Shaping a minibinder against A-type ATP synthase subunit D

A helical phenylalanine stands out on the target, A-type ATP synthase subunit D from the Asgard group, in a site built from helices, strands and a connecting loop. The binder is a minibinder of 71 residues. All structures and outcomes here are computed from models of the interface, not measured.

Target sequence: MIAGIHPTRMELLILKRRRSLAEKGHDLLKEKRDALIMEFFDILEDTRKLRSDVNNALKEAYEALAMAKMVMGPLKVEEVASGVPPILALDVSTRNVMGVRVPLLRVEEKPEAALISSYGFTDTSAKLDEAVEKFRNALKAIIRLAETEAAVKRLAEEIEKTKRRVNALKYIIIPRITNTIKFIELHLEEREREDLFRMKRIKSILASKAS

Starting binder sequence: DAEKRVFRRLAKGLKESLKKKLKSGSKHSRQVRLVRAAFRYLFENFGFFEDDDFFDDFFDDFFDDFDDFFD

The binder's first helix passes over that phenylalanine, Phe135, and continues along the target strand carrying Leu88 to Val92. Its second helix runs from the target's Pro103 to the helical face around Ala146, and aromatic residues beyond it reach the target's Val54 and Leu58. Mutations always refer to the binder. Each variant is made from, and compared with, the best design so far, called the reference, which begins as the starting binder.

Is the predicted effect of L10Q on affinity positive, negative, or null? Negative. In the reference, Leu10 rests against the target's Val84, Phe135 and Arg136, whereas the glutamine variant cannot be placed reliably on the target. A polar amide probably fits this largely nonpolar spot less well than leucine does.

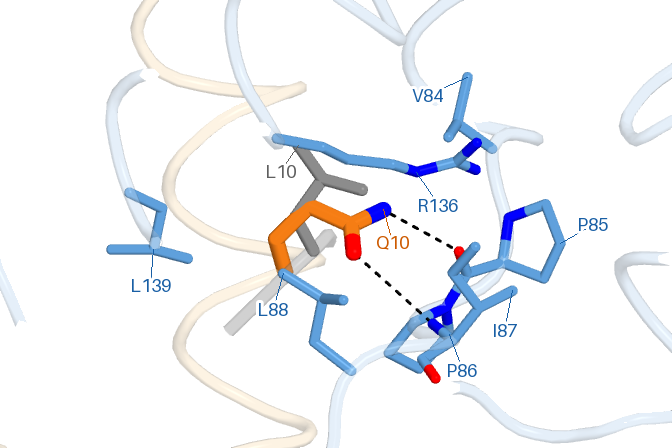
L10Q is shown near target Val84, Arg136 and Leu139, with the old side chain gray, the new one orange and target residues blue. The close-ups each come from a single predicted structure, whose polar contacts are dashed; only those that persist from model to model count as bonds in the text.

Does G13S weaken or strengthen predicted binding? It weakens it. The binder's Gly13 only grazes the target's Pro86, Leu88, Ala89 and Lys110, and with serine the binding arrangement becomes uncertain. The helix may pass too close to the target here to accommodate a side chain.

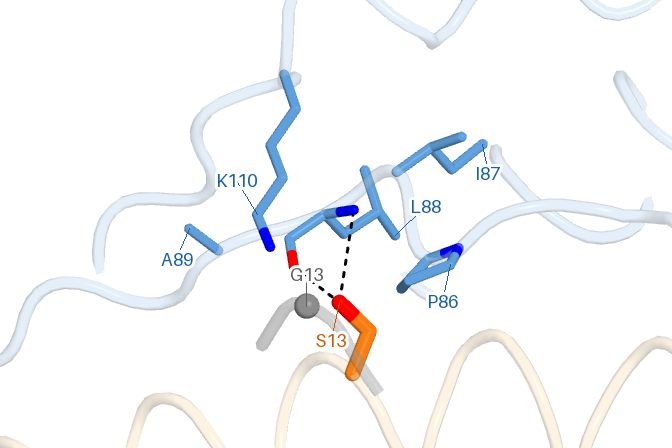
G13S is shown beside target Pro86, Leu88, Ala89 and Lys110.

Does L18K make this a better binder in the model? No, a worse one. The binder's Leu18 lies against Leu90 and Val92 on the target strand, and no dependable complex emerges with lysine. Putting a charge against these hydrocarbon side chains is a likely cost.

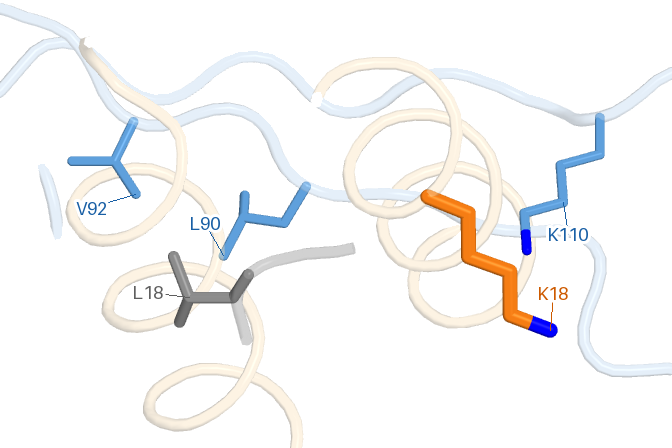
L18K is overlaid on the reference pose near target Leu90, Val92 and Lys110.

Will L10H let the binder engage the target more strongly? No, less strongly, according to the prediction. Histidine replaces the leucine that meets the target's Val84, Phe135 and Arg136, and the binder's placement is left in doubt. A flat, polar ring presumably reproduces neither leucine's shape nor its oily surface.

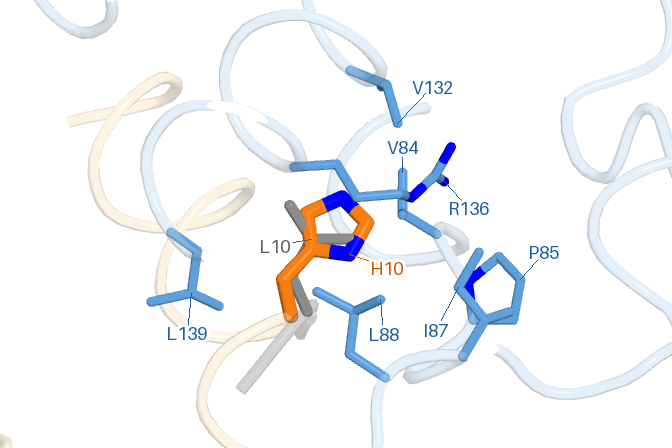
L10H is shown among target Val84, Val132, Arg136 and Leu139.

Is the effect of L14S/A38F on computed affinity positive, negative, or null? Negative. The binder's Leu14 nestles among target Leu88, Ala89, Leu90, Leu139 and Ile143, while its Ala38 fits against target Ala146, Glu149 and Ala150. The variant has no trustworthy bound structure. Serine may leave a hollow and phenylalanine may crowd the opposing helix, but their effects cannot be separated.

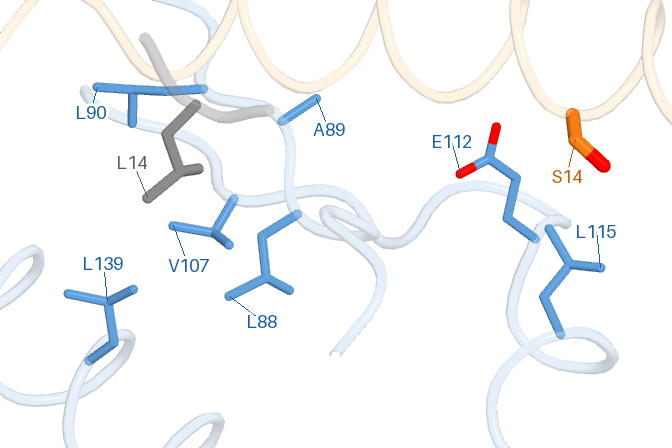
L14S is overlaid on the reference pose near target Leu88, Leu90 and Leu139.

Does L14K/L34I weaken or strengthen modelled binding? It weakens it. Lysine brings a charge to the hydrophobic seat of the binder's Leu14, and isoleucine reshapes a side chain that touches the target's Pro103 and Arg154. The new contacts are too uncertain to read. Burying lysine is a plausible penalty, though either mutation could contribute.

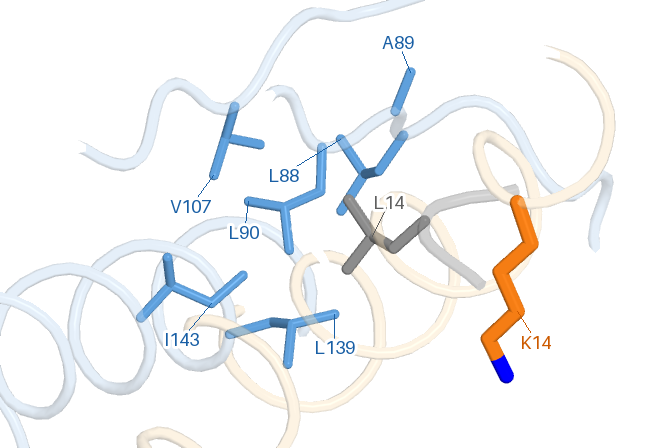
L14K is overlaid on the reference pose among target Leu88, Leu90, Leu139 and Ile143.

Is A2W/F48V predicted to make this a better binder? No, a worse one. The binder's Ala2 makes a backbone hydrogen bond to target Glu78, and its Phe48 covers target Val54 and Leu58. With both changed, the model finds no convincing placement. Added bulk at the helix tip or reduced coverage by valine could be responsible.

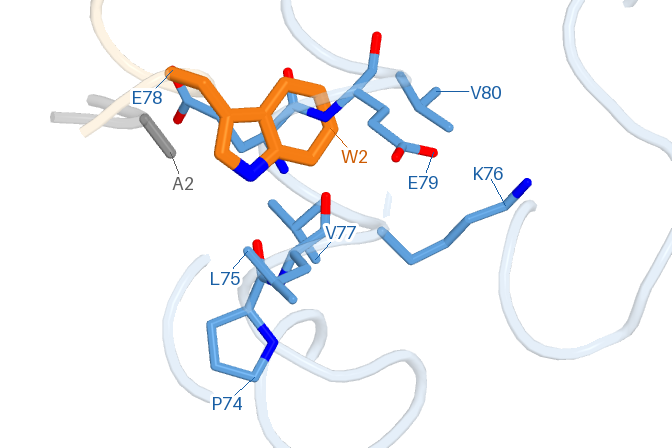
A2W is overlaid on the reference pose near target Pro74, Val77 and Glu78.

Will G13F let the binder engage the target more strongly? No, weaker binding is expected. A large ring replaces the glycine that skims the target's Pro86 and Leu88, and the complex is no longer well defined. Since serine also fares worse here, lack of room is a more likely explanation than polarity.

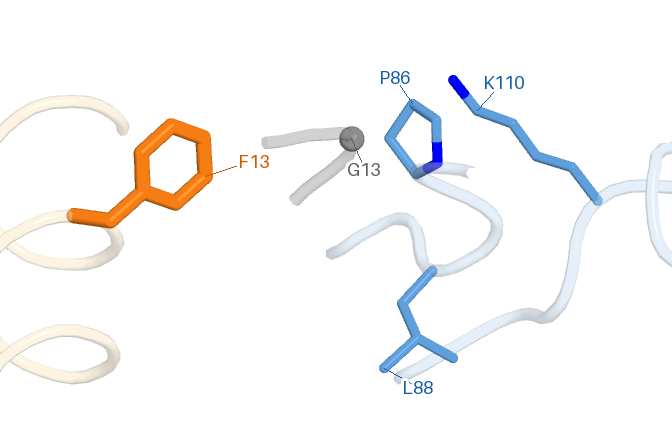
G13F is overlaid on the reference pose beside target Pro86, Leu88 and Lys110.

Is the predicted effect of V6I/L34R on affinity positive, negative, or null? Positive, and this variant becomes the reference. The binder's Ile6 keeps valine's contacts with target Ala81 and Phe135 and also reaches Leu65, plausibly filling the nonpolar patch more fully. Its Arg34 gives up target Pro103 and lies against the like-charged Arg154, while the binder's Arg30 is no longer near that charge. One possible repulsion thus replaces another, and the gain belongs to the pair of mutations.

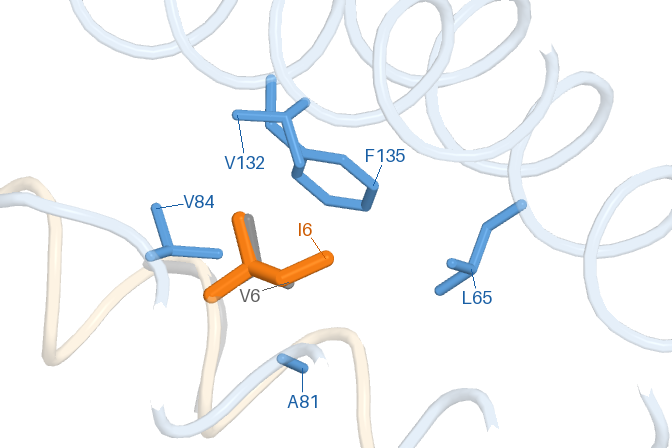
V6I is shown with target Leu65, Ala81 and Phe135.

Does I6V/R9I weaken or strengthen predicted binding? It weakens it greatly. In the reference, Ile6 reaches target Leu65, and Arg9 both touches target Val84 and hydrogen-bonds to its backbone. The variant cannot be positioned with any certainty. Valine is tolerated in the starting binder, so suspicion falls on Ile9, whose side chain cannot donate a hydrogen bond, but that mutation is not tested alone.

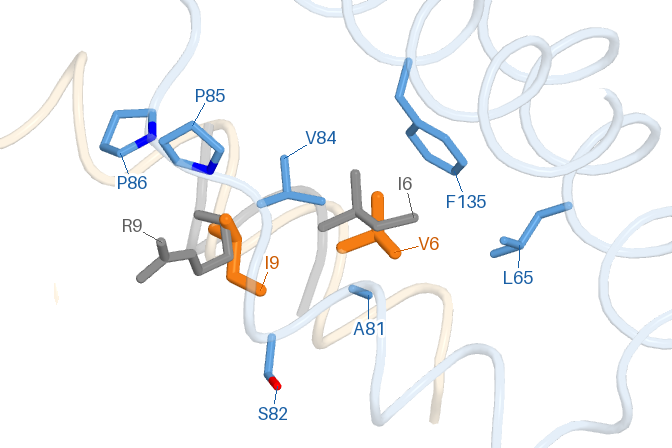
I6V/R9I is shown near target Leu65, Ser82, Val84 and Phe135.

Does K12M/L14Q make this a better binder in the model? No, a far worse one. The binder's Lys12 merely brushes target Pro86, whereas its Leu14 sits between the target's strand and helix, with a backbone hydrogen bond to Leu88. No reliable arrangement is found for the variant. A polar group in place of the well-enclosed leucine seems the likelier cause.

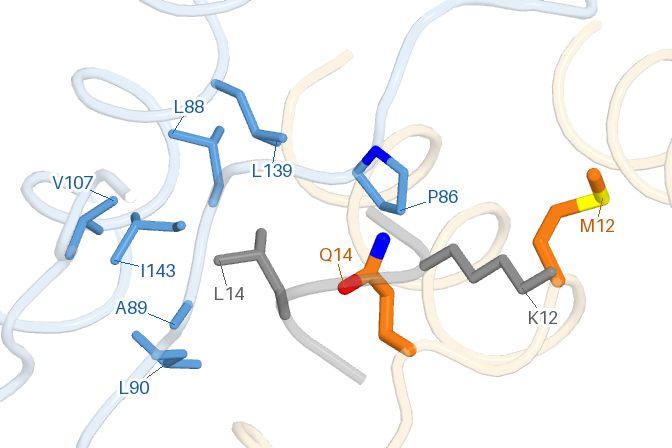
K12M/L14Q is overlaid on the reference pose near target Pro86, Leu88, Leu90 and Leu139.

Will L14Y/Y41F let the binder engage the target more strongly? No, much less strongly, by prediction. The reference's Tyr41 has only glancing contact with target Arg51 and Glu149, in contrast to the close packing around its Leu14. The variant's binding mode is unresolved. Tyrosine may be too bulky and polar for the leucine's seat, although an effect of Y41F cannot be excluded.

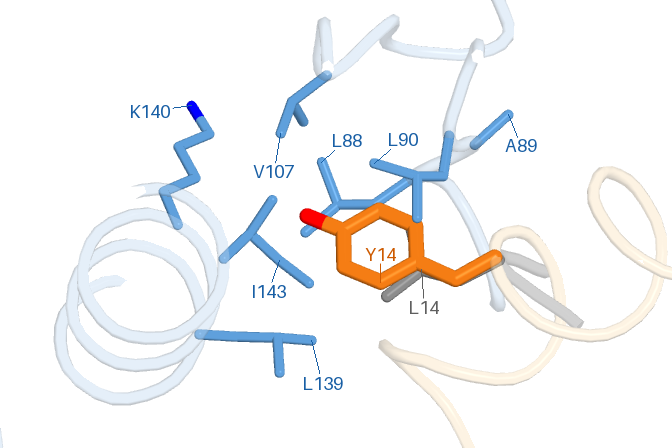
L14Y is shown among target Leu88, Leu90, Leu139 and Ile143.

Is the effect of S17T/L18A on computed affinity positive, negative, or null? Strongly negative. The binder's Ser17 touches target Ala89 and hydrogen-bonds to the backbone of Leu90, while its Leu18 covers target Leu90 and Val92. The variant yields no credible complex. Alanine probably leaves the strand poorly covered, and threonine's extra methyl could disturb the hydrogen bond.

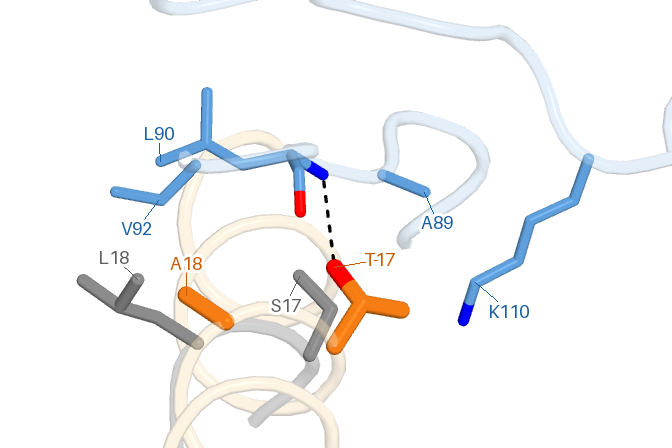
S17T/L18A is shown along target Ala89, Leu90 and Val92.

Does L42I weaken or strengthen modelled binding? It strengthens it, and the mutation joins the reference. The binder's Ile42 stays against target Leu145 and Ala146 but drops leucine's contact with Glu149, and the binder's Phe46 gains contact with target Val54. Moving the side-chain branch while staying nonpolar may help the helix end and the following loop settle.

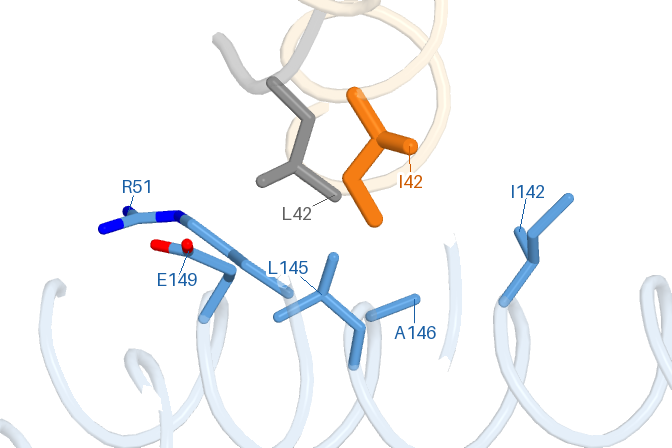
L42I is shown facing target Leu145, Ala146 and Glu149.

Is R5Q/I42T predicted to make this a better binder? No, a worse one. The binder's Gln5 still touches target Ala81 but loses arginine's salt bridge to Glu78 and contact with Ser82. Its Thr42 keeps target Leu145 and trades Ala146 for a hydrogen bond to Glu149. Elsewhere, hydrogen bonds from binder Ala2 and His28 disappear. New packing, including binder Phe49 against target Tyr62, apparently does not repay these losses.

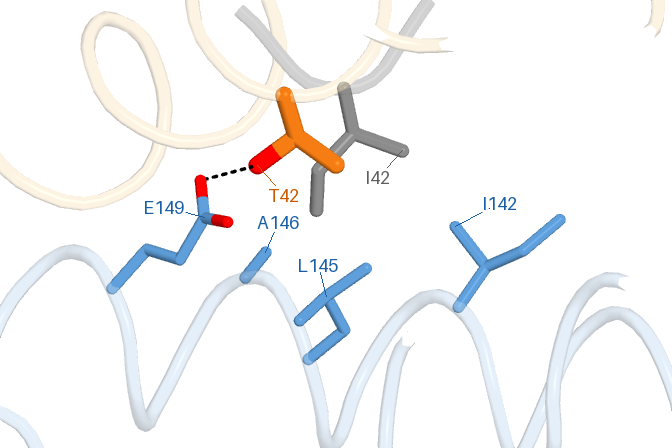
I42T is shown facing target Ile142, Leu145, Ala146 and Glu149.

Will H28Y/F39L let the binder engage the target more strongly? Yes, more strongly in the prediction, and both mutations carry forward. The binder's Tyr28 leans on target Val92, replacing histidine's contact with Ser93 and hydrogen bond to Thr94. Its Leu39 retains target Ala146 but lets go of Ile142 and Ile143. Other contacts shift too, with target Leu139 now meeting binder Leu10 instead of Leu14. This mix of gains and losses does not clearly explain the improvement.

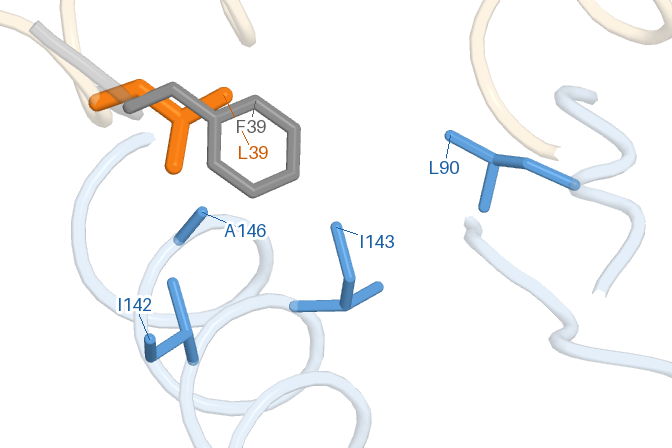
F39L is shown near target Leu90, Ile142, Ile143 and Ala146.

Is the predicted effect of K21M/F46Y on affinity positive, negative, or null? Negative, by a wide margin. The binder's Met21 preserves contact with target Val92 but cannot make lysine's salt bridge to Asp91. Where binder Phe46 rests on target Arg51 and Leu145, tyrosine scarcely reaches Arg51. The binder's Phe7 also comes away from target Leu58 and Phe135. Both the missing charge pair and the looser packing may matter.

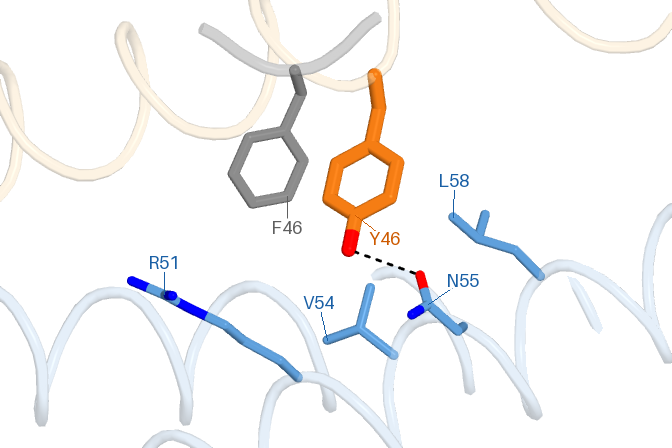
F46Y is shown near target Arg51, Val54 and Leu58, with the reference overlaid on the variant's pose.

Does L10I weaken or strengthen computed binding? It weakens it sharply. The binder's Ile10 keeps target Phe135, Arg136 and Leu139 and exchanges Val84 for Leu88. Farther off, binder Tyr28 loses target Val92, and binder Ala38 and Tyr41 lose target Glu149. The local contacts hardly account for so large a drop, but alongside glutamine and histidine, this result suggests that the position needs leucine's shape as well as its nonpolar character.

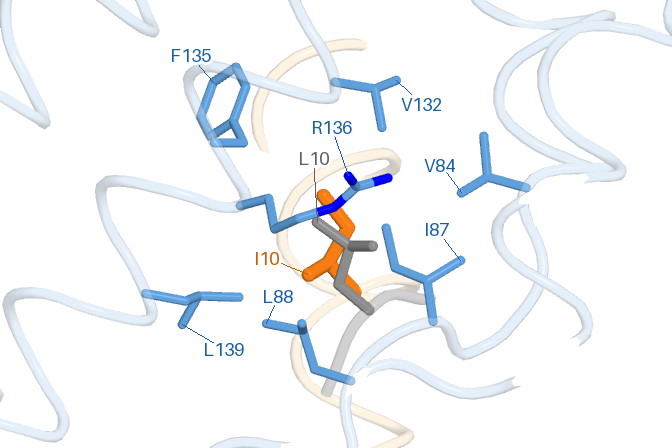
L10I is shown among target Val84, Leu88, Phe135 and Leu139.

The best design overall carries V6I/H28Y/L34R/F39L/L42I. It is predicted to bind far better than the starting binder, and its interface is modelled with confidence.

Final binder sequence: DAEKRIFRRLAKGLKESLKKKLKSGSKYSRQVRRVRAALRYIFENFGFFEDDDFFDDFFDDFFDDFDDFFD

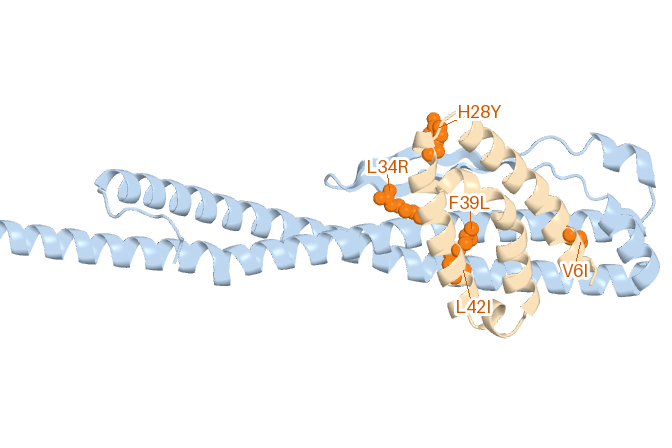
The final complex is shown with the target pale blue, the binder pale orange and the side chains that differ from the start as orange spheres.

The predictions favor a binder whose first helix lays a closely fitted nonpolar face across the target. Binder Ile6, Phe7 and Leu10 gather around target Phe135, while binder Leu14 and Leu18 cover the target strand from Leu88 to Val92. Leucine is preferred at position 10 even over its isomer, and glycine at position 13. Every replacement of Leu14 fares worse, though always alongside another mutation. Polar contacts border this face: binder Arg5 and Lys21 pair with target Glu78 and Asp91, and binder Arg9 and Ser17 hydrogen-bond to the target backbone.

On the binder's second helix, the models favor a small Ala38 and a branched, nonpolar Ile42 against the target surface around Ala146, followed by phenylalanines at 46, 48 and 49 to cover the neighboring helical surface. V6I/L34R and H28Y/F39L are supported only as pairs. The changes to avoid, on these predictions, are polar or charged groups at the first helix's leucines, added bulk where the binder passes close to the target, and the removal of salt bridges and hydrogen bonds along the rim.